The target is an ESX-1 secretion-associated protein from Rhodococcus.

Target sequence: MSLYVDHTALEEITATCGAASRTVGEVGETVPLSVDAGDATALVLGIAALLLENGGELVAALAKTSVVVAEINTAYRNGDHDLASDLTRAWTE

Starting minibinder: QMKAIKKLLKNQKDDLKILKKIAGYDDDDYDDEYDDYGDDYDDFKELIEAAERFYEKAREVVKEVFKKQNDVIKKLQEEAEEEEEERKKRKKRG

This is the structural model for those sequences.
Amino acid sequence: MSLYVDHTALEEITATCGAASRTVGEVGETVPLSVDAGDATALVLGIAALLLENGGELVAALAKTSVVVAEINTAYRNGDHDLASDLTRAWTE
Amino acid sequence: QMKAIKKLLKNQKDDLKILKKIAGYDDDDYDDEYDDYGDDYDDFKELIEAAERFYEKAREVVKEVFKKQNDVIKKLQEEAEEEEEERKKRKKRG
Repeated sequence: MSLYVDHTALEEITATCGAASRTVGEVGETVPLSVDAGDATALVLGIAALLLENGGELVAALAKTSVVVAEINTAYRNGDHDLASDLTRAWTE
Repeated sequence: QMKAIKKLLKNQKDDLKILKKIAGYDDDDYDDEYDDYGDDYDDFKELIEAAERFYEKAREVVKEVFKKQNDVIKKLQEEAEEEEEERKKRKKRG
């Protein structure tokens, strides 16, 4: 029984995750970090910094997923099914 | 990674809720309308709107990514399980 892998679907996922990472990052760059909230300025900026840090980690996770899916696709094309299986487990865990 | 992405999105949502509460988007406090008339309110409103845009775009994109991924991941996991079961059958017979 030969293993069927839809390489086009994997390529689409790779592209979608990469585009998602870039789009979220570009939107995140529009978030201002210079506001005057009076006495609350430090608190507001601190929370905004946490929001941007969490968003930045999300951007990085999406970019990493894009790379991993591309590696899975390449591993299947090279016939390295053990590597592809290992990467798929890392992707889904 | 998929769990990490969901957690990060939830953390972003929680951060946005805190920012909205500070800005007076809370239903509990009528006085917030009068406190934020000046330039400070405009800057804070701009931050909240950008943060909402950031979260909503992230949520929309992650939802679409997970939808596309689920069918492919399910198929890959099923094929890996079938391959392992066939290897076990061959070991038993031979």

All structures and binding effects described here are computed, not measured.

## Round 1: L19Y, V65Y

Leu19, in the binder's first helix, rests against target Val44 and Ile47; Val65, in the second, meets target Thr16 and Cys17. Changing both to tyrosine is predicted to be deleterious. No reliable binding mode emerges, perhaps because one or both rings are too bulky.

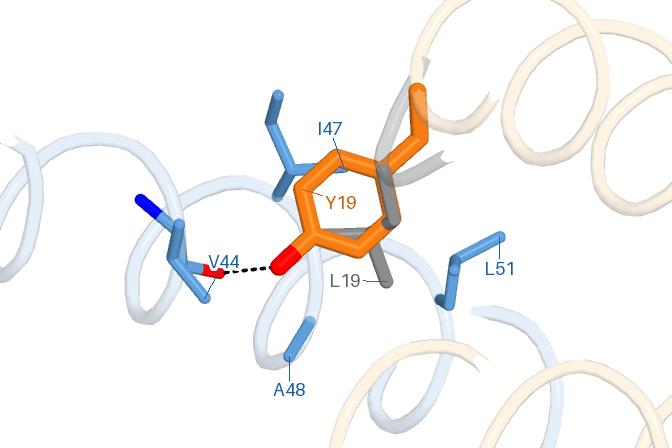
L19Y beside target Val44 and Ile47, with the old side chain gray, the new one orange and target residues blue. The close-ups each come from a single predicted structure, whose polar contacts are dashed; the discussion ignores those that don't recur across predictions.

## Round 2: L8H

First-helix Leu8 touches target Glu57 and Leu58. With histidine here, predicted affinity rises, and L8H is kept. His8 has the same partners, so the contacts leave the gain unexplained, though a polar ring may suit the acidic neighbor.

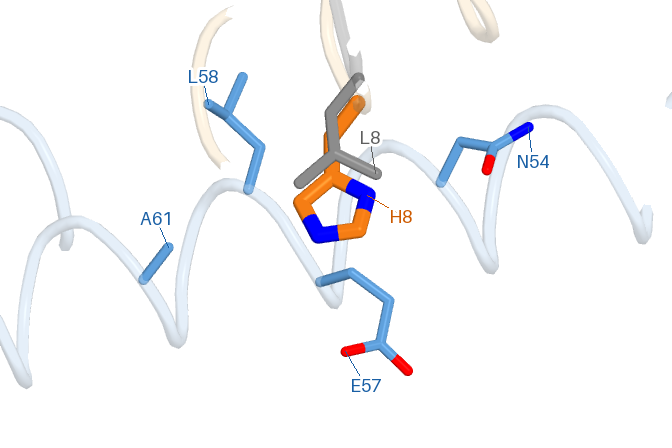
L8H near target Asn54, Glu57 and Leu58.

## Round 3: M2K, A51M, K75Q

Binder Met2 lies against target Trp91 and Thr92. In the second helix, Ala51 meets target Leu51, and Lys75 grazes target Tyr4. The variant is a much poorer predicted binder and cannot be placed confidently. Lost hydrophobic contact at position 2 or crowding at 51 could be responsible.

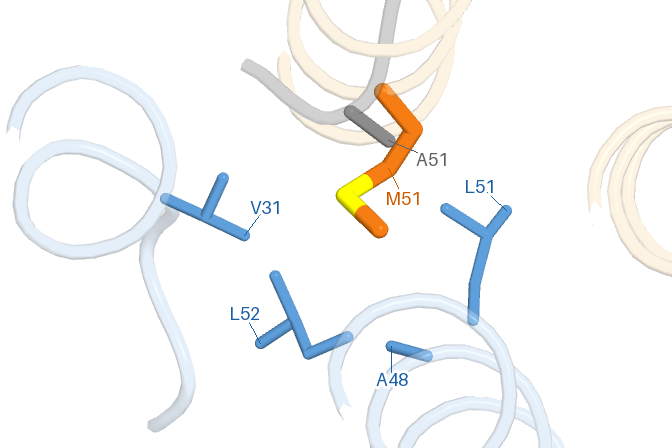
A51M among target Val31, Ala48, Leu51 and Leu52.

## Round 4: G94N

The binder's terminal Gly94 has no lasting target contact. Asparagine is predicted to be neutral and is not adopted. It likewise finds no partner.

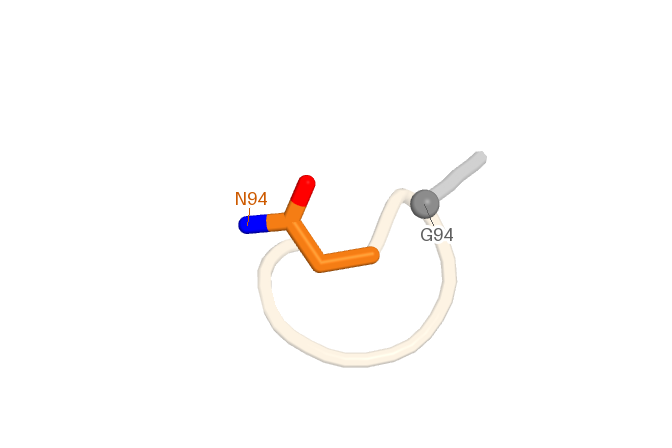
G94N, with no target residue close enough to draw.

## Round 5: K68W

Second-helix Lys68 hydrogen-bonds to target Thr16. Tryptophan is expected to hurt severely. The complex becomes uncertain, suggesting that a rigid, bulky ring cannot replace a flexible, charged chain at this polar spot.

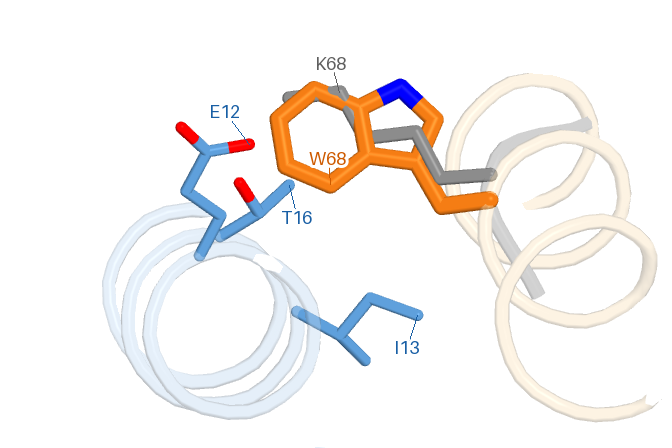
K68W near target Glu12, Ile13 and Thr16.

## Round 6: F54I, I73V

In the second helix, Phe54 fills a pocket lined by target Val24, Val27, Gly28, Val31, Leu51, Leu52 and Gly55, while Ile73 touches target Trp91 and Thr92. Predicted affinity falls sharply. No dependable pose remains. Both side chains shrink, and an underfilled pocket is a plausible but untested cause.

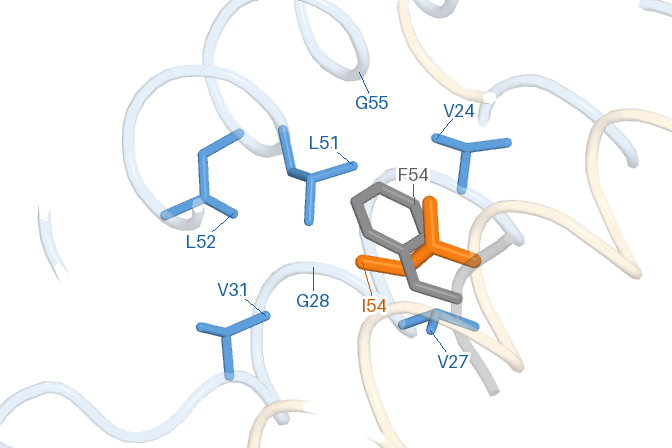
F54I among target Val24, Val27, Leu51 and Leu52.

## Round 7: K3E, I5D

Early in the first helix, Lys3 touches target Glu93, and Ile5 meets target Leu58, Ala61 and Leu62. The modelled interface deteriorates. Binder Glu3 loses its partner, Asp5 retains only Leu58, and Met2 lets go of target Trp91. Acidic groups probably suit neither the target's glutamate nor its hydrophobic patch.

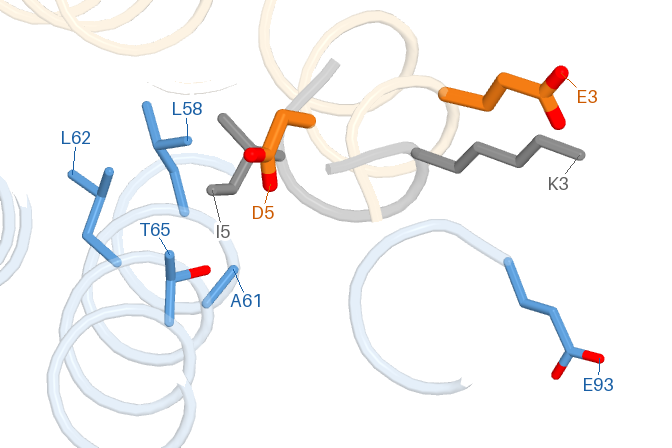
K3E and I5D near target Leu58, Ala61, Leu62 and Glu93.

## Round 8: H8E

Binder His8 sits against target Glu57 and Leu58. Glutamate is predicted to be deleterious. It keeps both contacts but puts a negative charge beside Glu57, making repulsion the likely reason.

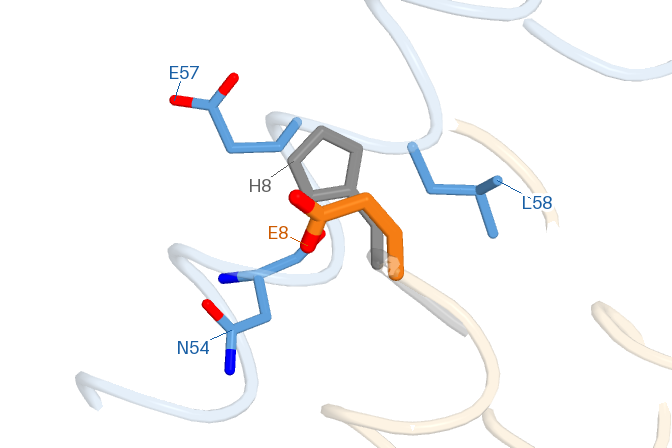
H8E near target Asn54, Glu57 and Leu58.

## Round 9: Q1M, I5M

The binder's terminal Gln1 touches target Lys64 and shares a backbone hydrogen bond with Glu93; binder Ile5 meets target Leu58, Ala61 and Leu62. The modelled interface improves, and both substitutions carry forward. Met1 adds target Thr65, Val68 and Trp91, plus a backbone bond to Ala90, while Met5 trades Leu58 for Thr65. Flexible hydrophobic chains seem to cover this surface more fully.

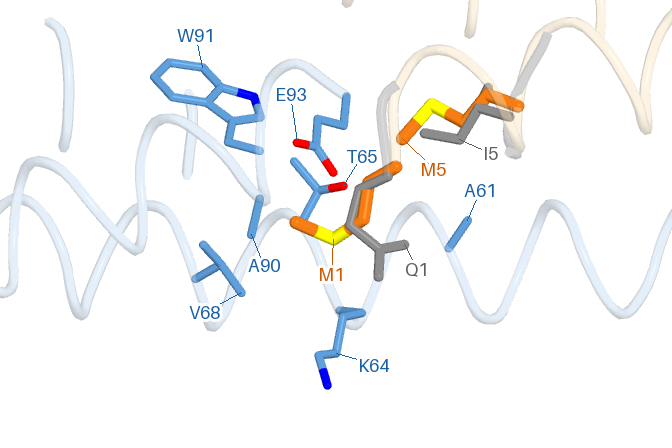
Q1M and I5M near target Ala61, Thr65, Val68 and Trp91.

## Round 10: L9M, R53L

First-helix Leu9 brushes target Leu58, and second-helix Arg53 skims target Val27 and Thr30. The pair makes a poorer predicted binder. Both new residues remain marginal, and binder Gln12 loses a hydrogen bond to the target backbone, but no clear cause stands out.

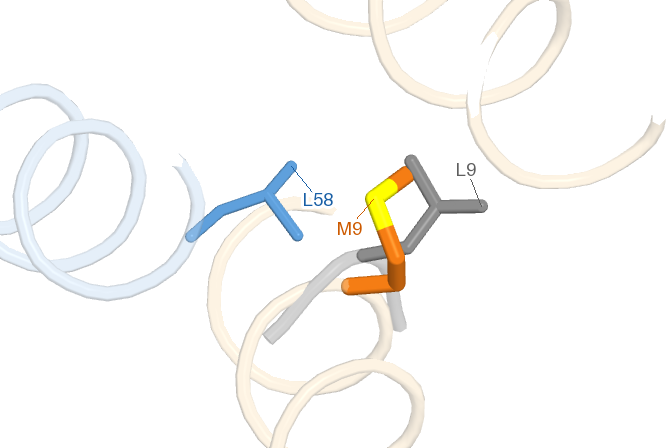
L9M beside target Leu58.

## Round 11: F54Y, E56N, V65L

Binder Phe54 occupies the pocket between target Val24 and Leu52, Glu56 has no steady partner, and binder Val65 touches target Cys17. Together the substitutions are predicted to be beneficial, and all are retained. Tyr54 preserves the pocket contacts and hydrogen-bonds to the backbone of target Gly55 and Gly56. Asn56 stays unengaged, and Leu65 still meets Cys17. The added bonds may explain the gain, although F54Y is not tested alone.

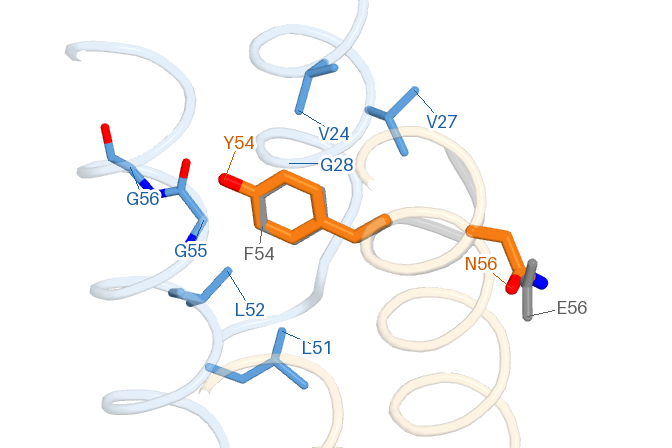
F54Y and E56N, with target Val24, Leu52, Gly55 and Gly56.

## Round 12: Q12M, E79Q

First-helix Gln12 touches target Leu51 and hydrogen-bonds to its backbone; second-helix Glu79 meets target Leu3. Predicted affinity rises, so this becomes the best design so far. Met12 settles against target Asn54 and Gly55, and Gln79 hydrogen-bonds to target Ser2. Either the new packing or the new bond could be responsible.

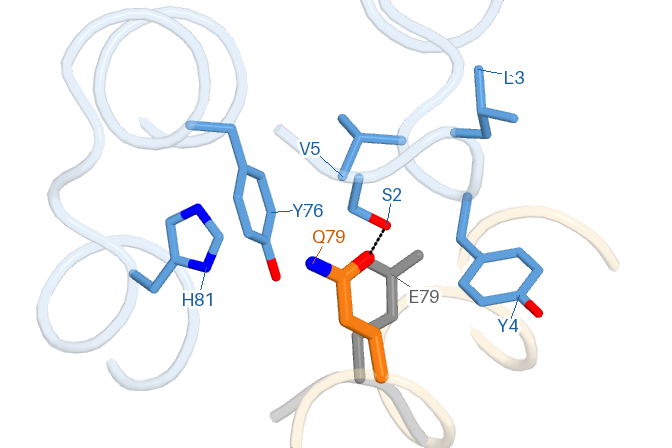
E79Q near target Ser2, Leu3 and Tyr4.

## Round 13: D26Y, G94N

Neither Asp26, in the loop between the binder's helices, nor terminal Gly94 holds a target contact. Predicted affinity is essentially unchanged, and neither substitution is kept. Tyr26 reaches target Ala40 and hydrogen-bonds to its backbone, but this peripheral contact apparently adds little.

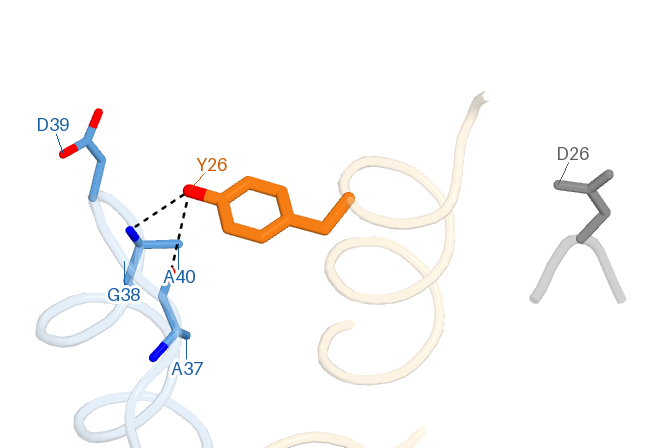
D26Y near target Asp39 and Ala40, with the old binder overlaid on the new pose.

## Round 14: D43S, L47F

In the second helix, Asp43 grazes target Val35 and Asp36, and Leu47 meets target Pro32, Val35 and Ala48. The pair is predicted to be neutral and is set aside. Ser43 bonds to the Asp36 backbone and Phe47 adds target Val31, but binder Tyr54 loses target Leu51, so gains and losses may cancel.

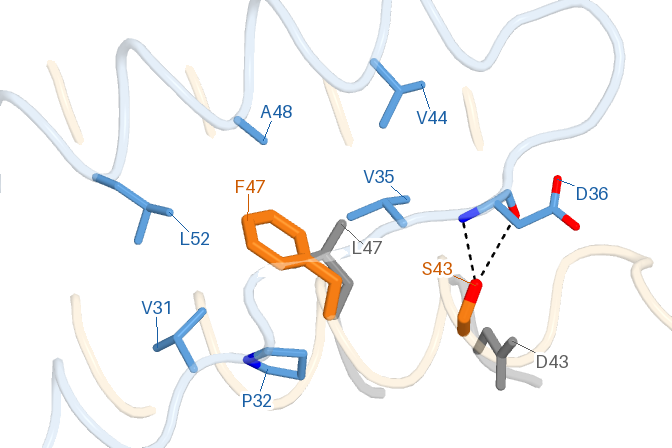
L47F and D43S near target Val31, Val35 and Asp36.

## Round 15: L76Y, A80L

Late in the second helix, Leu76 rests on target Tyr76 and Thr88, and Ala80 just reaches target Ser85. These substitutions are expected to hurt. The new tyrosine switches to target Val5, Leu10 and the Asp6 backbone, while Leu80 meets target Leu3. The larger side chains may fit the original site poorly.

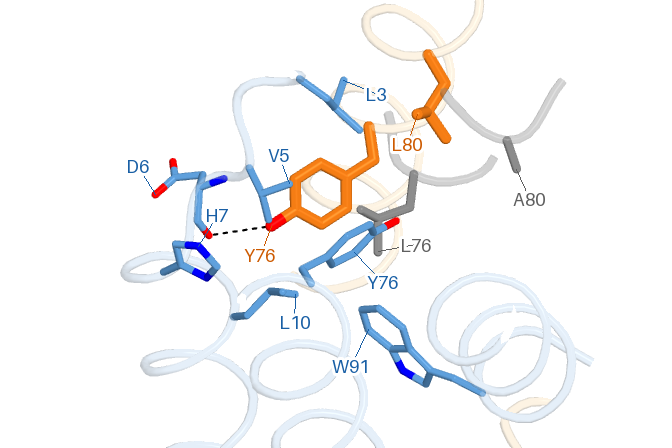
L76Y and A80L near target Leu3, Val5, Asp6 and Leu10.

## Round 16: H8L, L47F, Q69L

Binder His8 touches target Glu57 and Leu58, and Leu47 meets target Pro32, Val35 and Ala48. Second-helix Gln69 contacts target Ile13 and hydrogen-bonds to Trp91. Predicted affinity falls. Leu8 keeps its partners, Phe47 trades Val35 for Val31, and Leu69 touches only target Thr65. Binder Met1 also sheds contacts. Losing the Trp91 bond may contribute.

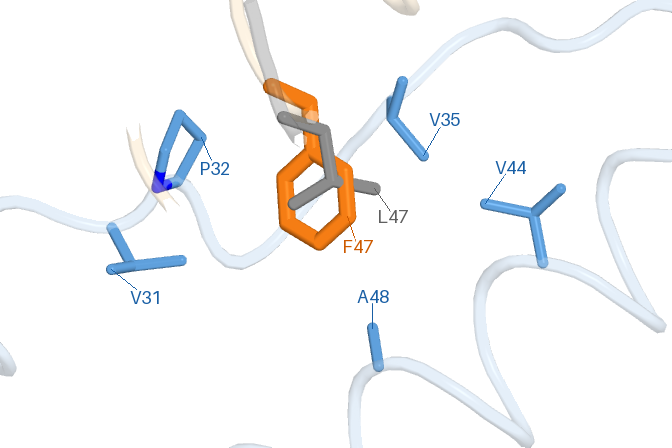
L47F near target Val31, Pro32 and Ala48.

## Round 17: H8L, D43S, L47F

Binder His8 again starts against target Glu57 and Leu58, Asp43 near target Asp36, and Leu47 on target Pro32, Val35 and Ala48. The modelled interface is about as good as before, and the best design so far stands. Leu8 adds target Asn54, Ser43 bonds to the Asp36 backbone, and Phe47 swaps Pro32 for Val31. This implicates Q69L in round 16 and suggests that histidine's earlier advantage depends on context.

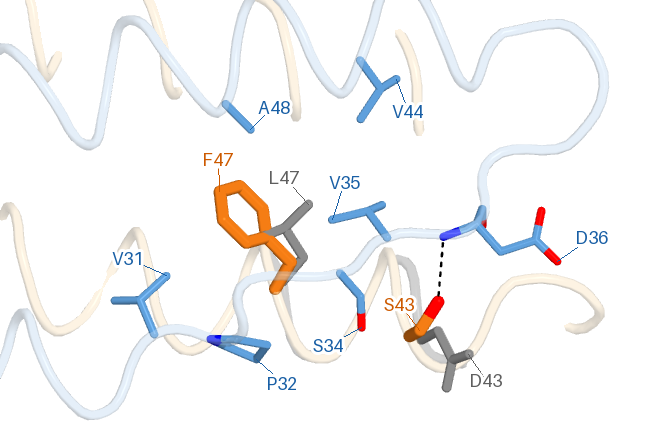
L47F and D43S near target Val31, Val35 and Asp36.

## Round 18: D43Y, L47F, L65F

Binder Asp43 skims target Val35 and Asp36, Leu47 meets target Pro32, Val35 and Ala48, and Leu65 touches target Cys17. Three aromatic replacements give a far poorer predicted binder. Tyr43 hardly engages, Phe47 adds target Val31 and Val44, and Phe65 adds target Ile13, yet binder Met1 and Met2 lose backbone bonds to the target. Since Phe47 is tolerated in rounds 14 and 17, bulk at 43 or 65 is the likelier problem.

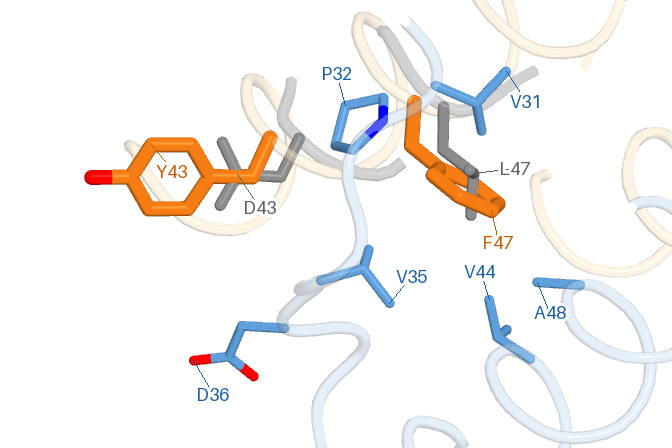
L47F and D43Y near target Val31, Val35 and Val44.

## What the predictions favor

The best design comes from round 12 and carries Q1M, I5M, L8H, Q12M, F54Y, E56N, V65L and E79Q. It is a far better predicted binder than the start, with a confidently modelled interface.

Final sequence: MMKAMKKHLKNMKDDLKILKKIAGYDDDDYDDEYDDYGDDYDDFKELIEAAERYYNKAREVVKELFKKQNDVIKKLQEQAEEEEEERKKRKKRG

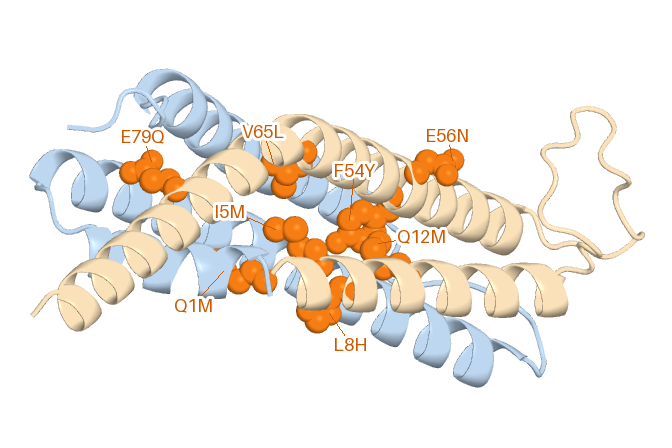
The final complex, with the target pale blue, the binder pale orange and the changed side chains as orange spheres.

The predictions favor a largely hydrophobic interface along both binder helices. Position 54 appears to need an aromatic ring in the target's Val24–Leu52 pocket, with tyrosine also reaching the backbone. Methionines at 1, 2 and 5 cover the target around Ala61, Thr65 and Trp91, and Met12 lies against target Asn54 and Gly55. Aliphatic residues suit binder positions 19, 51, 65, 73 and 76, though that evidence comes from combined substitutions.

Polar binder residues complete the fit: His8 beside target Glu57, Lys68 in a salt bridge with target Glu12, Gln69 bonded to target Trp91, and Gln79 to target Ser2. The predictions argue against an acid at 8 or tryptophan at 68 and, less directly, against acids at 3 and 5, leucine at 69, and aromatic rings at 19, 65 or 76.